# Fitting a minibinder to a Pandoraea membrane protein

The surface covered by this binder consists of one helix and its neighbouring loops, where aromatic side chains lie among polar and charged ones. It belongs to a membrane protein from Pandoraea, and the sequence used may be just one domain of it. The binder was a helical miniprotein of 66 residues.

Target sequence: MEPECEKYVNPTPVAAATSAPVKRITLDASLLFGFNQFALSDLRPEGRAKLDSIAASLGDNVAHGERIKVAGYTDRIGSQAYNQQLSLHRAQTVRDYFASRGIDAHRIDAVGMGSANPVSSECPDGRSTAAVQCLAVDRRVTIETVPVVASQPH

Starting binder: QSDLEELEDFGEWLVENPNAKPSDFDPKRIARFYEAAKKSGSERANFAYELIRKHFDLAQFEAARQ

Here is the predicted structure of the unmutated complex.
Amino acid sequence: MEPECEKYVNPTPVAAATSAPVKRITLDASLLFGFNQFALSDLRPEGRAKLDSIAASLGDNVAHGERIKVAGYTDRIGSQAYNQQLSLHRAQTVRDYFASRGIDAHRIDAVGMGSANPVSSECPDGRSTAAVQCLAVDRRVTIETVPVVASQPH
Amino acid sequence: QSDLEELEDFGEWLVENPNAKPSDFDPKRIARFYEAAKKSGSERANFAYELIRKHFDLAQFEAARQ
Repeated sequence: MEPECEKYVNPTPVAAATSAPVKRITLDASLLFGFNQFALSDLRPEGRAKLDSIAASLGDNVAHGERIKVAGYTDRIGSQAYNQQLSLHRAQTVRDYFASRGIDAHRIDAVGMGSANPVSSECPDGRSTAAVQCLAVDRRVTIETVPVVASQPH
Repeated sequence: QSDLEELEDFGEWLVENPNAKPSDFDPKRIARFYEAAKKSGSERANFAYELIRKHFDLAQFEAARQ
């Protein structure tokens, strides 16, 4: 039974502003970051190039009032407190870079997730070379668009 | 323990001890830590060094007031 009103209850997702696809991009920390004795940022040239491409693709989303969430992640090695700080640093470095490329910094939320939400599996325990290599996929940054419809942040 | 391992351990210690004072660390070790981070080229080492440098900057500010 599909009366017009029941269809309209479901179609109240007419808040069609939610119809814009969410972009989700994951970048390995090893692509993005390294030591740089001469720069204010630890972004590698390859990482900057990738972020430039992503920033260009995000222009329309930000122009339509969407927010960008940048989340940093670590593997499980090290203390929880240290990993929280490291993951936040990764996210903030990307946020600052996007701002330098012209994205409104007020629209970018940087969060550190520590070692949450691991994507690796069946890695050896401890911090042996094999374990560290197996855990590499957990060391990452994610970049997501946040649709306007849920709320209109300033 | 290598300088690199020591650097990362000290960075981890500073996160757990945010009230550490300038007298709690040795400036000569900071110079060794910089060279270790540079030699390694690793982001993790760089991050540990940046934590220490921020803390050291506060110490240098305090020392300069004497």

Nothing was measured in a lab: every structure and outcome here is a computed prediction. A script chose the replacements, and each variant was built on and compared with the best design so far, called the baseline.

## Helix 3 and its neighbours

The first variant combined E43M and F47L, and what they did to predicted binding was weaken it greatly. In the binder's helix 3, Glu43 had rested against target Phe33 and formed a salt bridge with target Arg90, while Phe47 lay across Tyr82, Gln85, Leu86 and His89 of the target helix. The variant could not be placed reliably on the target. Methionine cannot form a salt bridge and leucine covers less surface than phenylalanine, so either could have been responsible.

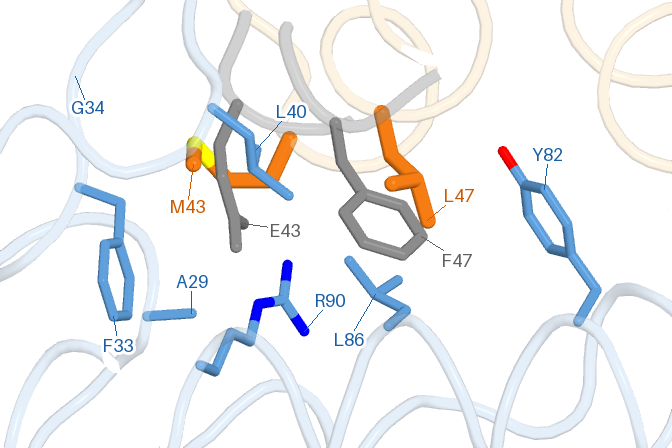
E43M and F47L near target Phe33, Tyr82, Leu86 and Arg90, with old side chains in gray, new ones in orange and target residues in blue. These views use one predicted model apiece and draw its polar contacts as dashes; the text follows the consensus of the predictions, so the two can differ.

The predicted affinity of the variant carrying E12S, Y34F and F47M fell sharply. Glu12, in binder helix 1, had hydrogen-bonded to target Ser79, and Tyr34, in binder helix 2, had grazed target Phe35 and Gln37. No dependable complex emerged. Serine may have been too short to reach its partner, or flexible methionine a poor substitute for the flat ring of binder Phe47.

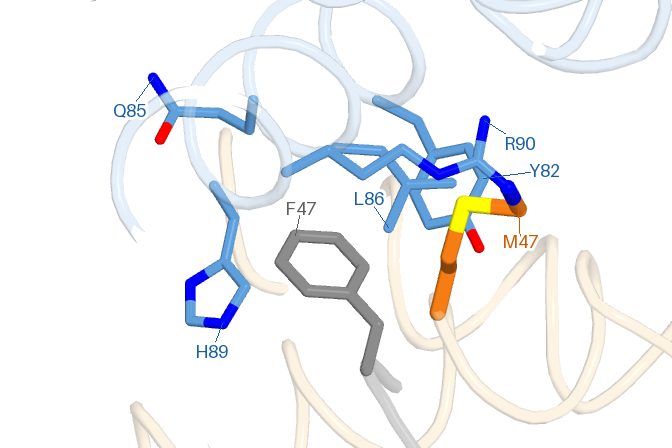
F47M beside target Tyr82, Gln85, Leu86 and His89.

When S42M and R44I were introduced into the baseline, modelled binding declined steeply. Binder Ser42, in the loop before helix 3, had only brushed target Phe35, while binder Arg44 leaned on target Tyr82. Isoleucine removed a positive charge near target Arg127, but any relief was apparently outweighed, and the binder's position became uncertain.

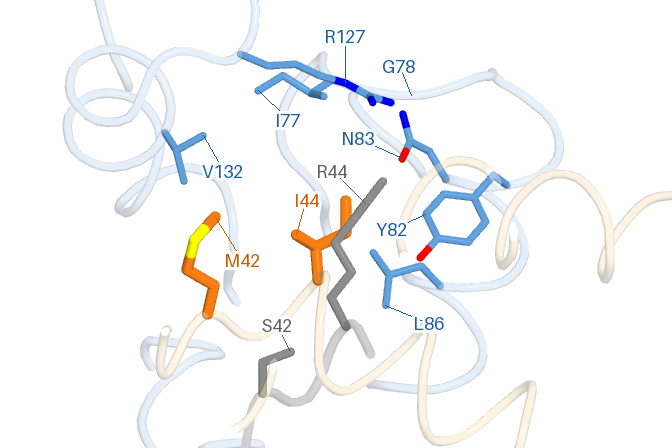
R44I and S42M, with target Ile77, Tyr82, Asn83 and Arg127.

Next came E43D and N46L in helix 3, and their effect on predicted binding was to strengthen it. The shorter binder Asp43 kept both the contact with target Phe33 and the salt bridge to target Arg90, without sitting close to the negative charge of target Asp42. Binder Leu46 met target Phe35 as asparagine had, but offered a hydrocarbon surface that probably suited the ring better.

Nearby, binder Gly41 lost its backbone hydrogen bond with target Phe35, while binder Arg44 gained hydrogen bonds to target Asn83 and, through its own backbone, to target Tyr82. Neither replacement can take the credit alone, and both were carried forward as the new baseline.

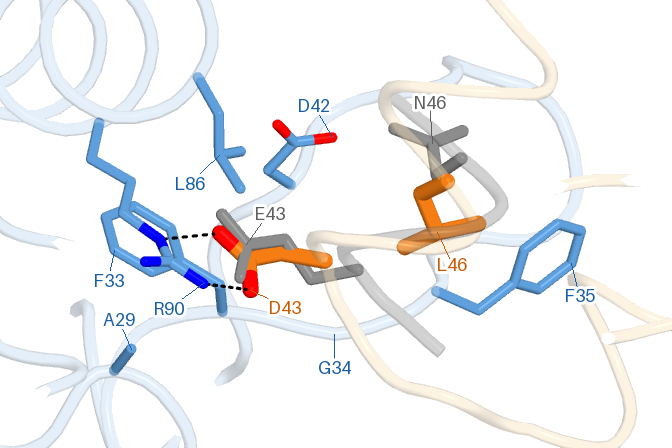
E43D and N46L among target Phe33, Phe35, Asp42 and Arg90.

## Helix 1 and the target helix

The G11A and V15A variant's computed affinity dropped a long way. Binder Val15 had touched Ala81, Tyr82 and Gln85 of the target, and alanine no longer reached Gln85. Binder Ala11 pressed against target Tyr82, which glycine had hardly met, and binder Glu50 gained a hydrogen bond to the backbone of target Ser41. These additions did not compensate, and the methyl at position 11 may even have crowded the ring.

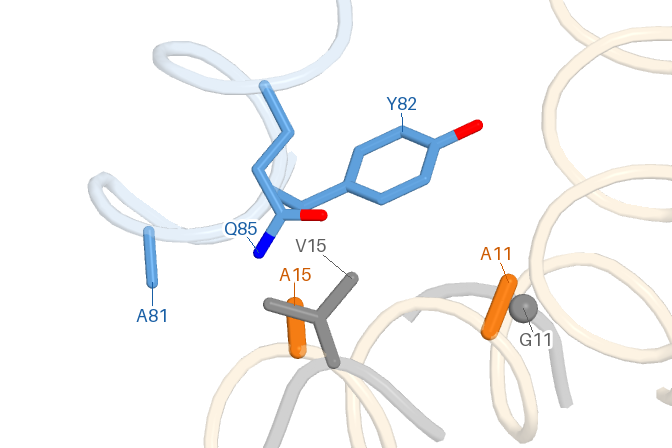
V15A and G11A facing target Ala81, Tyr82 and Gln85.

When V15A was instead paired with Y34E, predicted binding declined, though less severely. Binder Ala15 again missed target Gln85. Binder Tyr34 lay against target Phe35 in this baseline, whereas glutamate found no lasting partner. The shared loss suggests that valine's bulk was useful, although V15A was never tried alone.

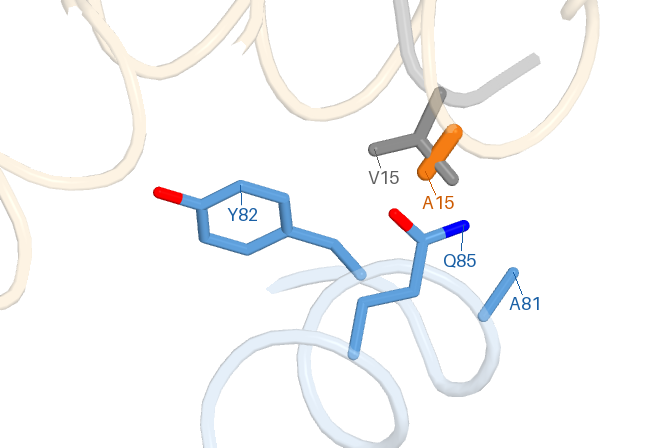
V15A next to target Ala81, Tyr82 and Gln85.

## Between the target's loops and its helix

What D43E, L46N and R53K did to modelled binding was weaken it substantially. The first two restored the starting residues, and binder Glu43 again approached target Asp42. The bond between binder Gly41 and target Phe35 returned, while binder Arg44 lost its hydrogen bonds to the target's Tyr82, Asn83 and Ile77 backbone. Binder position 53 made no consistent contact either way, which points to Asp43 and Leu46 as the likely support for the more favorable arrangement.

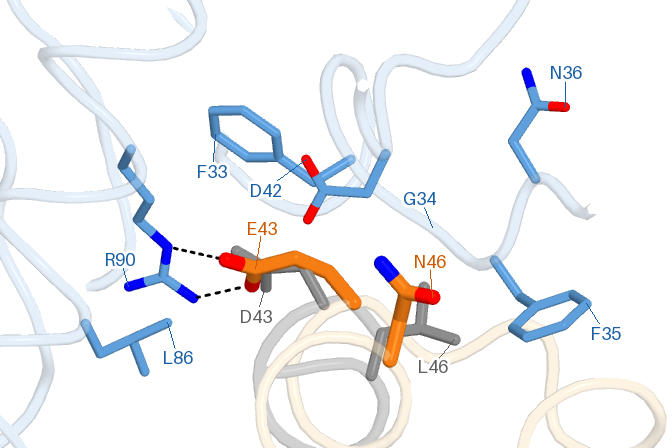
D43E and L46N near target Phe33, Gly34, Phe35, Asp42 and Arg90.

The E12D and R44Y variant's expected affinity decreased greatly. Binder Glu12 had lain against target Gly78 and Tyr82, and binder Arg44 had combined its hydrogen bonds with packing against target Tyr82 and Leu86. The new complex was too uncertain to interpret, but a rigid tyrosine seems unlikely to mimic arginine's flexible stem and hydrogen-donating tip.

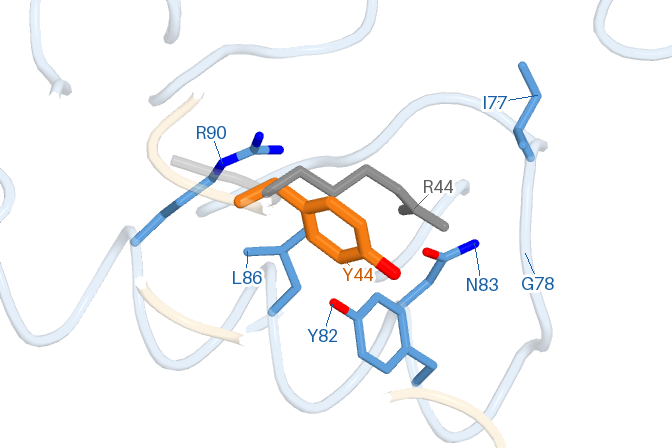
R44Y laid onto the baseline's pose, with target Ile77, Tyr82, Asn83 and Leu86.

When Y34F and F47G entered the baseline, predicted binding fell heavily, leaving no clear docking position. Binder residue 34, which had faced target Phe35, lost only a hydroxyl. Binder residue 47 lost the whole side chain that had covered the target helix, and since glycine also tends to destabilize helices, it is the likelier cause.

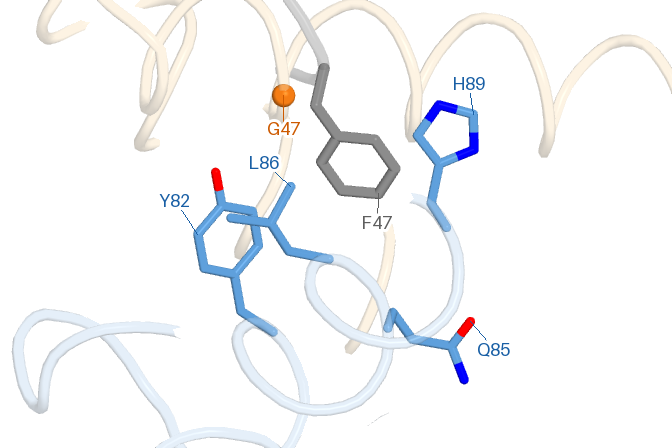
F47G opposite target Tyr82, Gln85, Leu86 and His89.

## Beyond the rim of the interface

The next variant carried E8L in helix 1 with R53K and D57E in helix 3, and their effect was to strengthen predicted binding. None of these binder positions held a stable contact with the target before or after. The only new feature was that binder Asp43 came close to the like-charged target Asp42, so the contacts do not explain the gain. All three replacements joined Asp43 and Leu46 in the baseline.

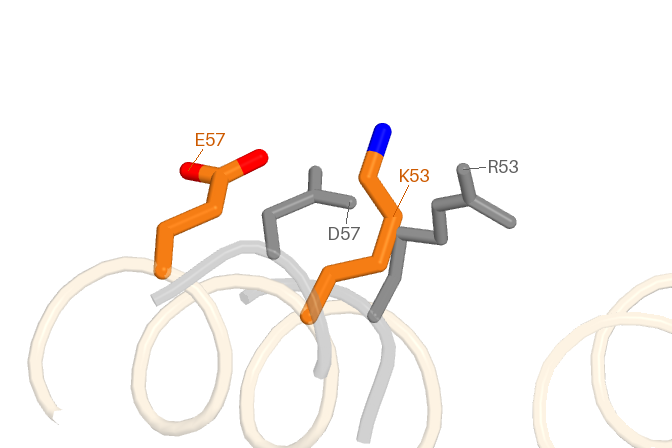
R53K and D57E, with no target residue near enough to be drawn.

## The contact face of helix 3

The computed affinity of the D43W, R44L and A48I variant decreased sharply, and its placement was unresolved. Tryptophan removed the charge that had paired with target Arg90, and leucine lacked arginine's polar tip. Binder Ala48 had nestled against target Tyr82 and hydrogen-bonded to it through the backbone, an approach that bulkier isoleucine might obstruct.

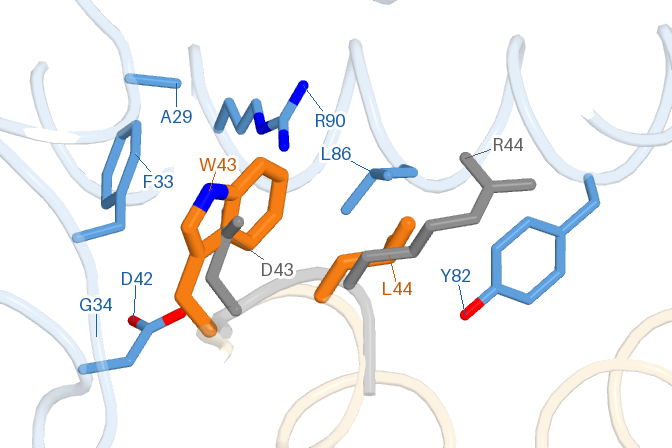
D43W and R44L overlaid on the baseline's pose, near target Phe33, Asp42, Tyr82 and Arg90.

When E12Y, F47Y and A48M were introduced, modelled binding became far weaker. All three binder positions had touched target Tyr82, and all three grew larger. Overcrowding around that ring is plausible, but there was no trustworthy complex in which to check it.

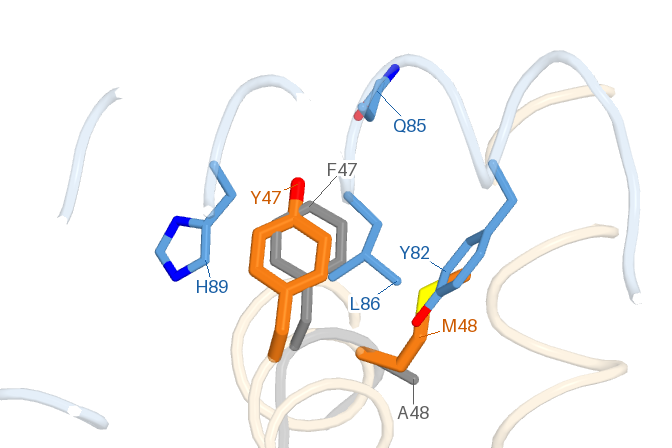
F47Y and A48M laid onto the baseline's pose, beside target Tyr82, Gln85, Leu86 and His89.

What D43E, A45S and L46D did to predicted binding was cut it severely, with no settled arrangement of the two chains. Binder Ala45 had made no regular contact, but binder Leu46 had rested on target Phe35 and Asp42. An aspartate there would put a negative charge beside a nonpolar ring and another acid, probably a poor match for both.

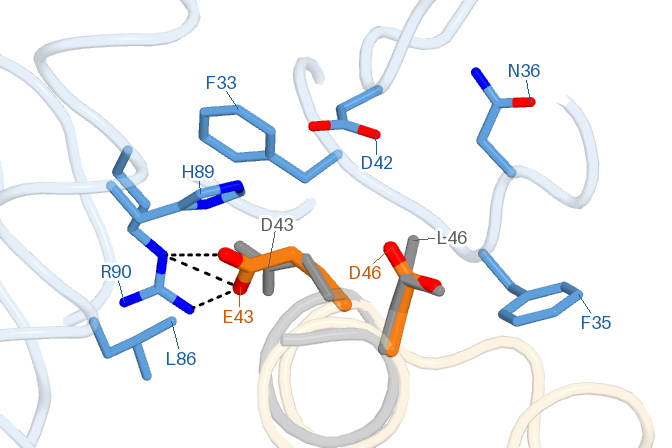
D43E and L46D with target Phe33, Phe35, Asp42 and Arg90.

## Along the target helix

The V15A, D43E and E50Y variant's predicted affinity was much lower. Binder Ala15 once more fell short of target Gln85, binder Glu43 kept the salt bridge to target Arg90, and binder Tyr50 skimmed target His89 just as glutamate had. Binder Lys38 picked up a contact with target Phe38, but binder Arg44 lost its packing against target Leu86. Keeping the salt bridge was apparently not enough when packing along the target helix thinned.

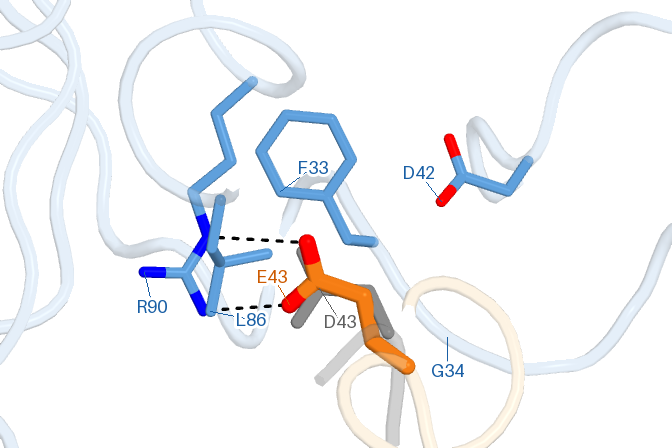
D43E near target Phe33, Asp42, Leu86 and Arg90.

When V15S and F47V went into the baseline, computed binding declined drastically, and the binder had no well-defined position. Both original side chains had covered target Tyr82 and Gln85. A small polar serine and a short branched valine would be expected to leave more of that surface bare.

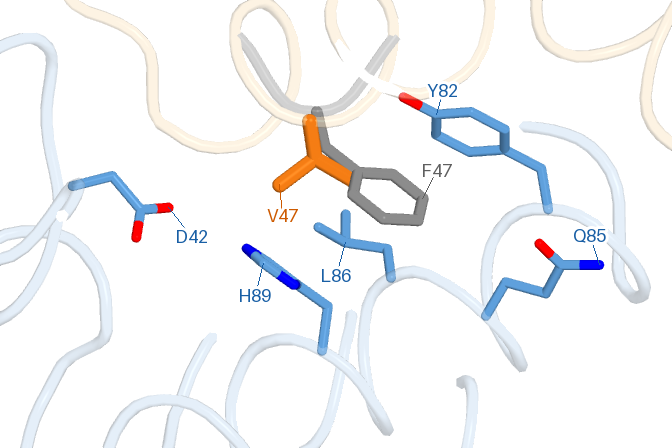
F47V superimposed on the baseline's pose, with target Tyr82, Gln85, Leu86 and His89.

## Around target Phe35 and Ala81

The effect of E16M, Y34L and K38V on predicted binding was to weaken it greatly. Binder Glu16 had touched target Ala81, while Tyr34 and Lys38 of binder helix 2 both lay against target Phe35. The new contacts could not be read with confidence, but leucine and valine may have lacked the reach of a tyrosine ring and a long lysine chain.

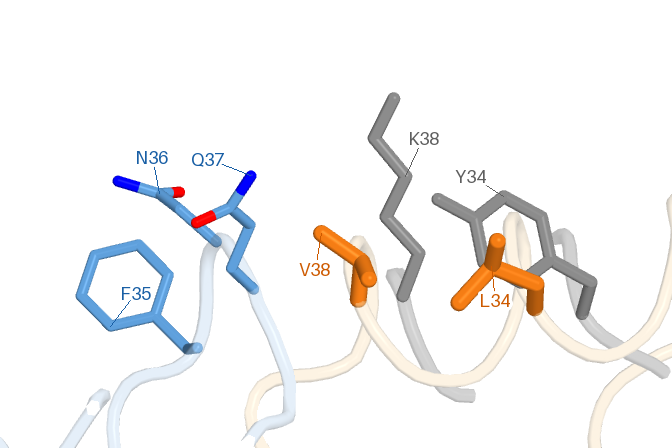
K38V and Y34L beside target Phe35, Asn36 and Gln37.

The modelled affinity of the E16F, R44H and L46I variant dropped steeply, again without a reliable complex. Histidine was probably too short to reproduce the bonds from binder Arg44 to target Ile77 and Asn83. A bulky phenylalanine near target Ala81, or isoleucine's different branching against target Phe35, could also have contributed.

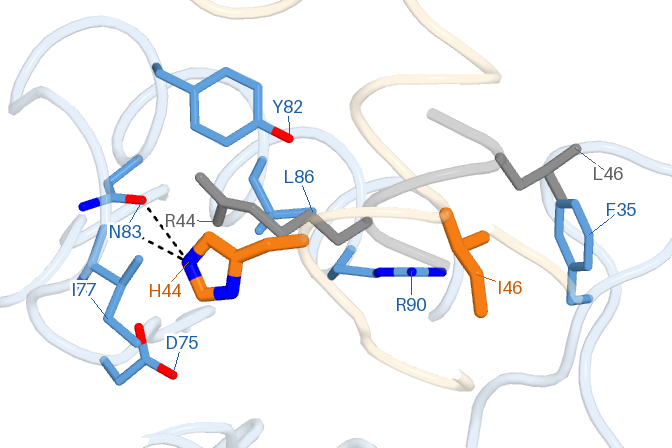
R44H and L46I among target Phe35, Ile77, Tyr82 and Asn83.

## The whole interface

The best design overall carried E8L, E43D, N46L, R53K and D57E. It was predicted to bind far better than the starting design, and its interface was modelled with confidence.

Final binder: QSDLEELLDFGEWLVENPNAKPSDFDPKRIARFYEAAKKSGSDRALFAYELIKKHFELAQFEAARQ

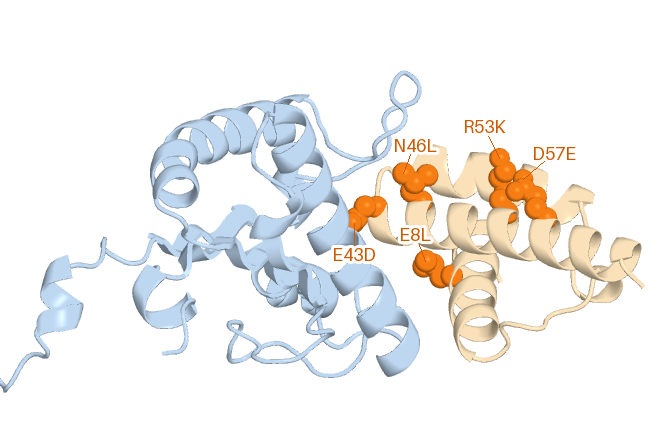
The final complex, with the target in pale blue, the binder in pale orange and side chains that differ from the start as orange spheres.

The predictions favor a binder that covers two aromatic landmarks on the target, Tyr82 on the helix and Phe35 in a loop. Around target Tyr82, they favor phenylalanine at binder position 47, valine at 15 and a small alanine at 48, with glutamates at 12 and 16 alongside. Arginine suits binder position 44, where it can both pack and hydrogen-bond. Around target Phe35, they favor the binder's nonpolar Leu46, aromatic Tyr34 and long Lys38. Between these patches, a short acid at binder position 43 pairs with target Arg90.

Because the replacements always came in groups, each preference is an inference. Taken together, the predictions argue against shrinking binder Val15, replacing Arg44 or Phe47, enlarging Ala48, lengthening or neutralizing Asp43, or making position 46 polar. They favor side chains whose shape and reach match this surface over ones that are simply larger or more hydrophobic.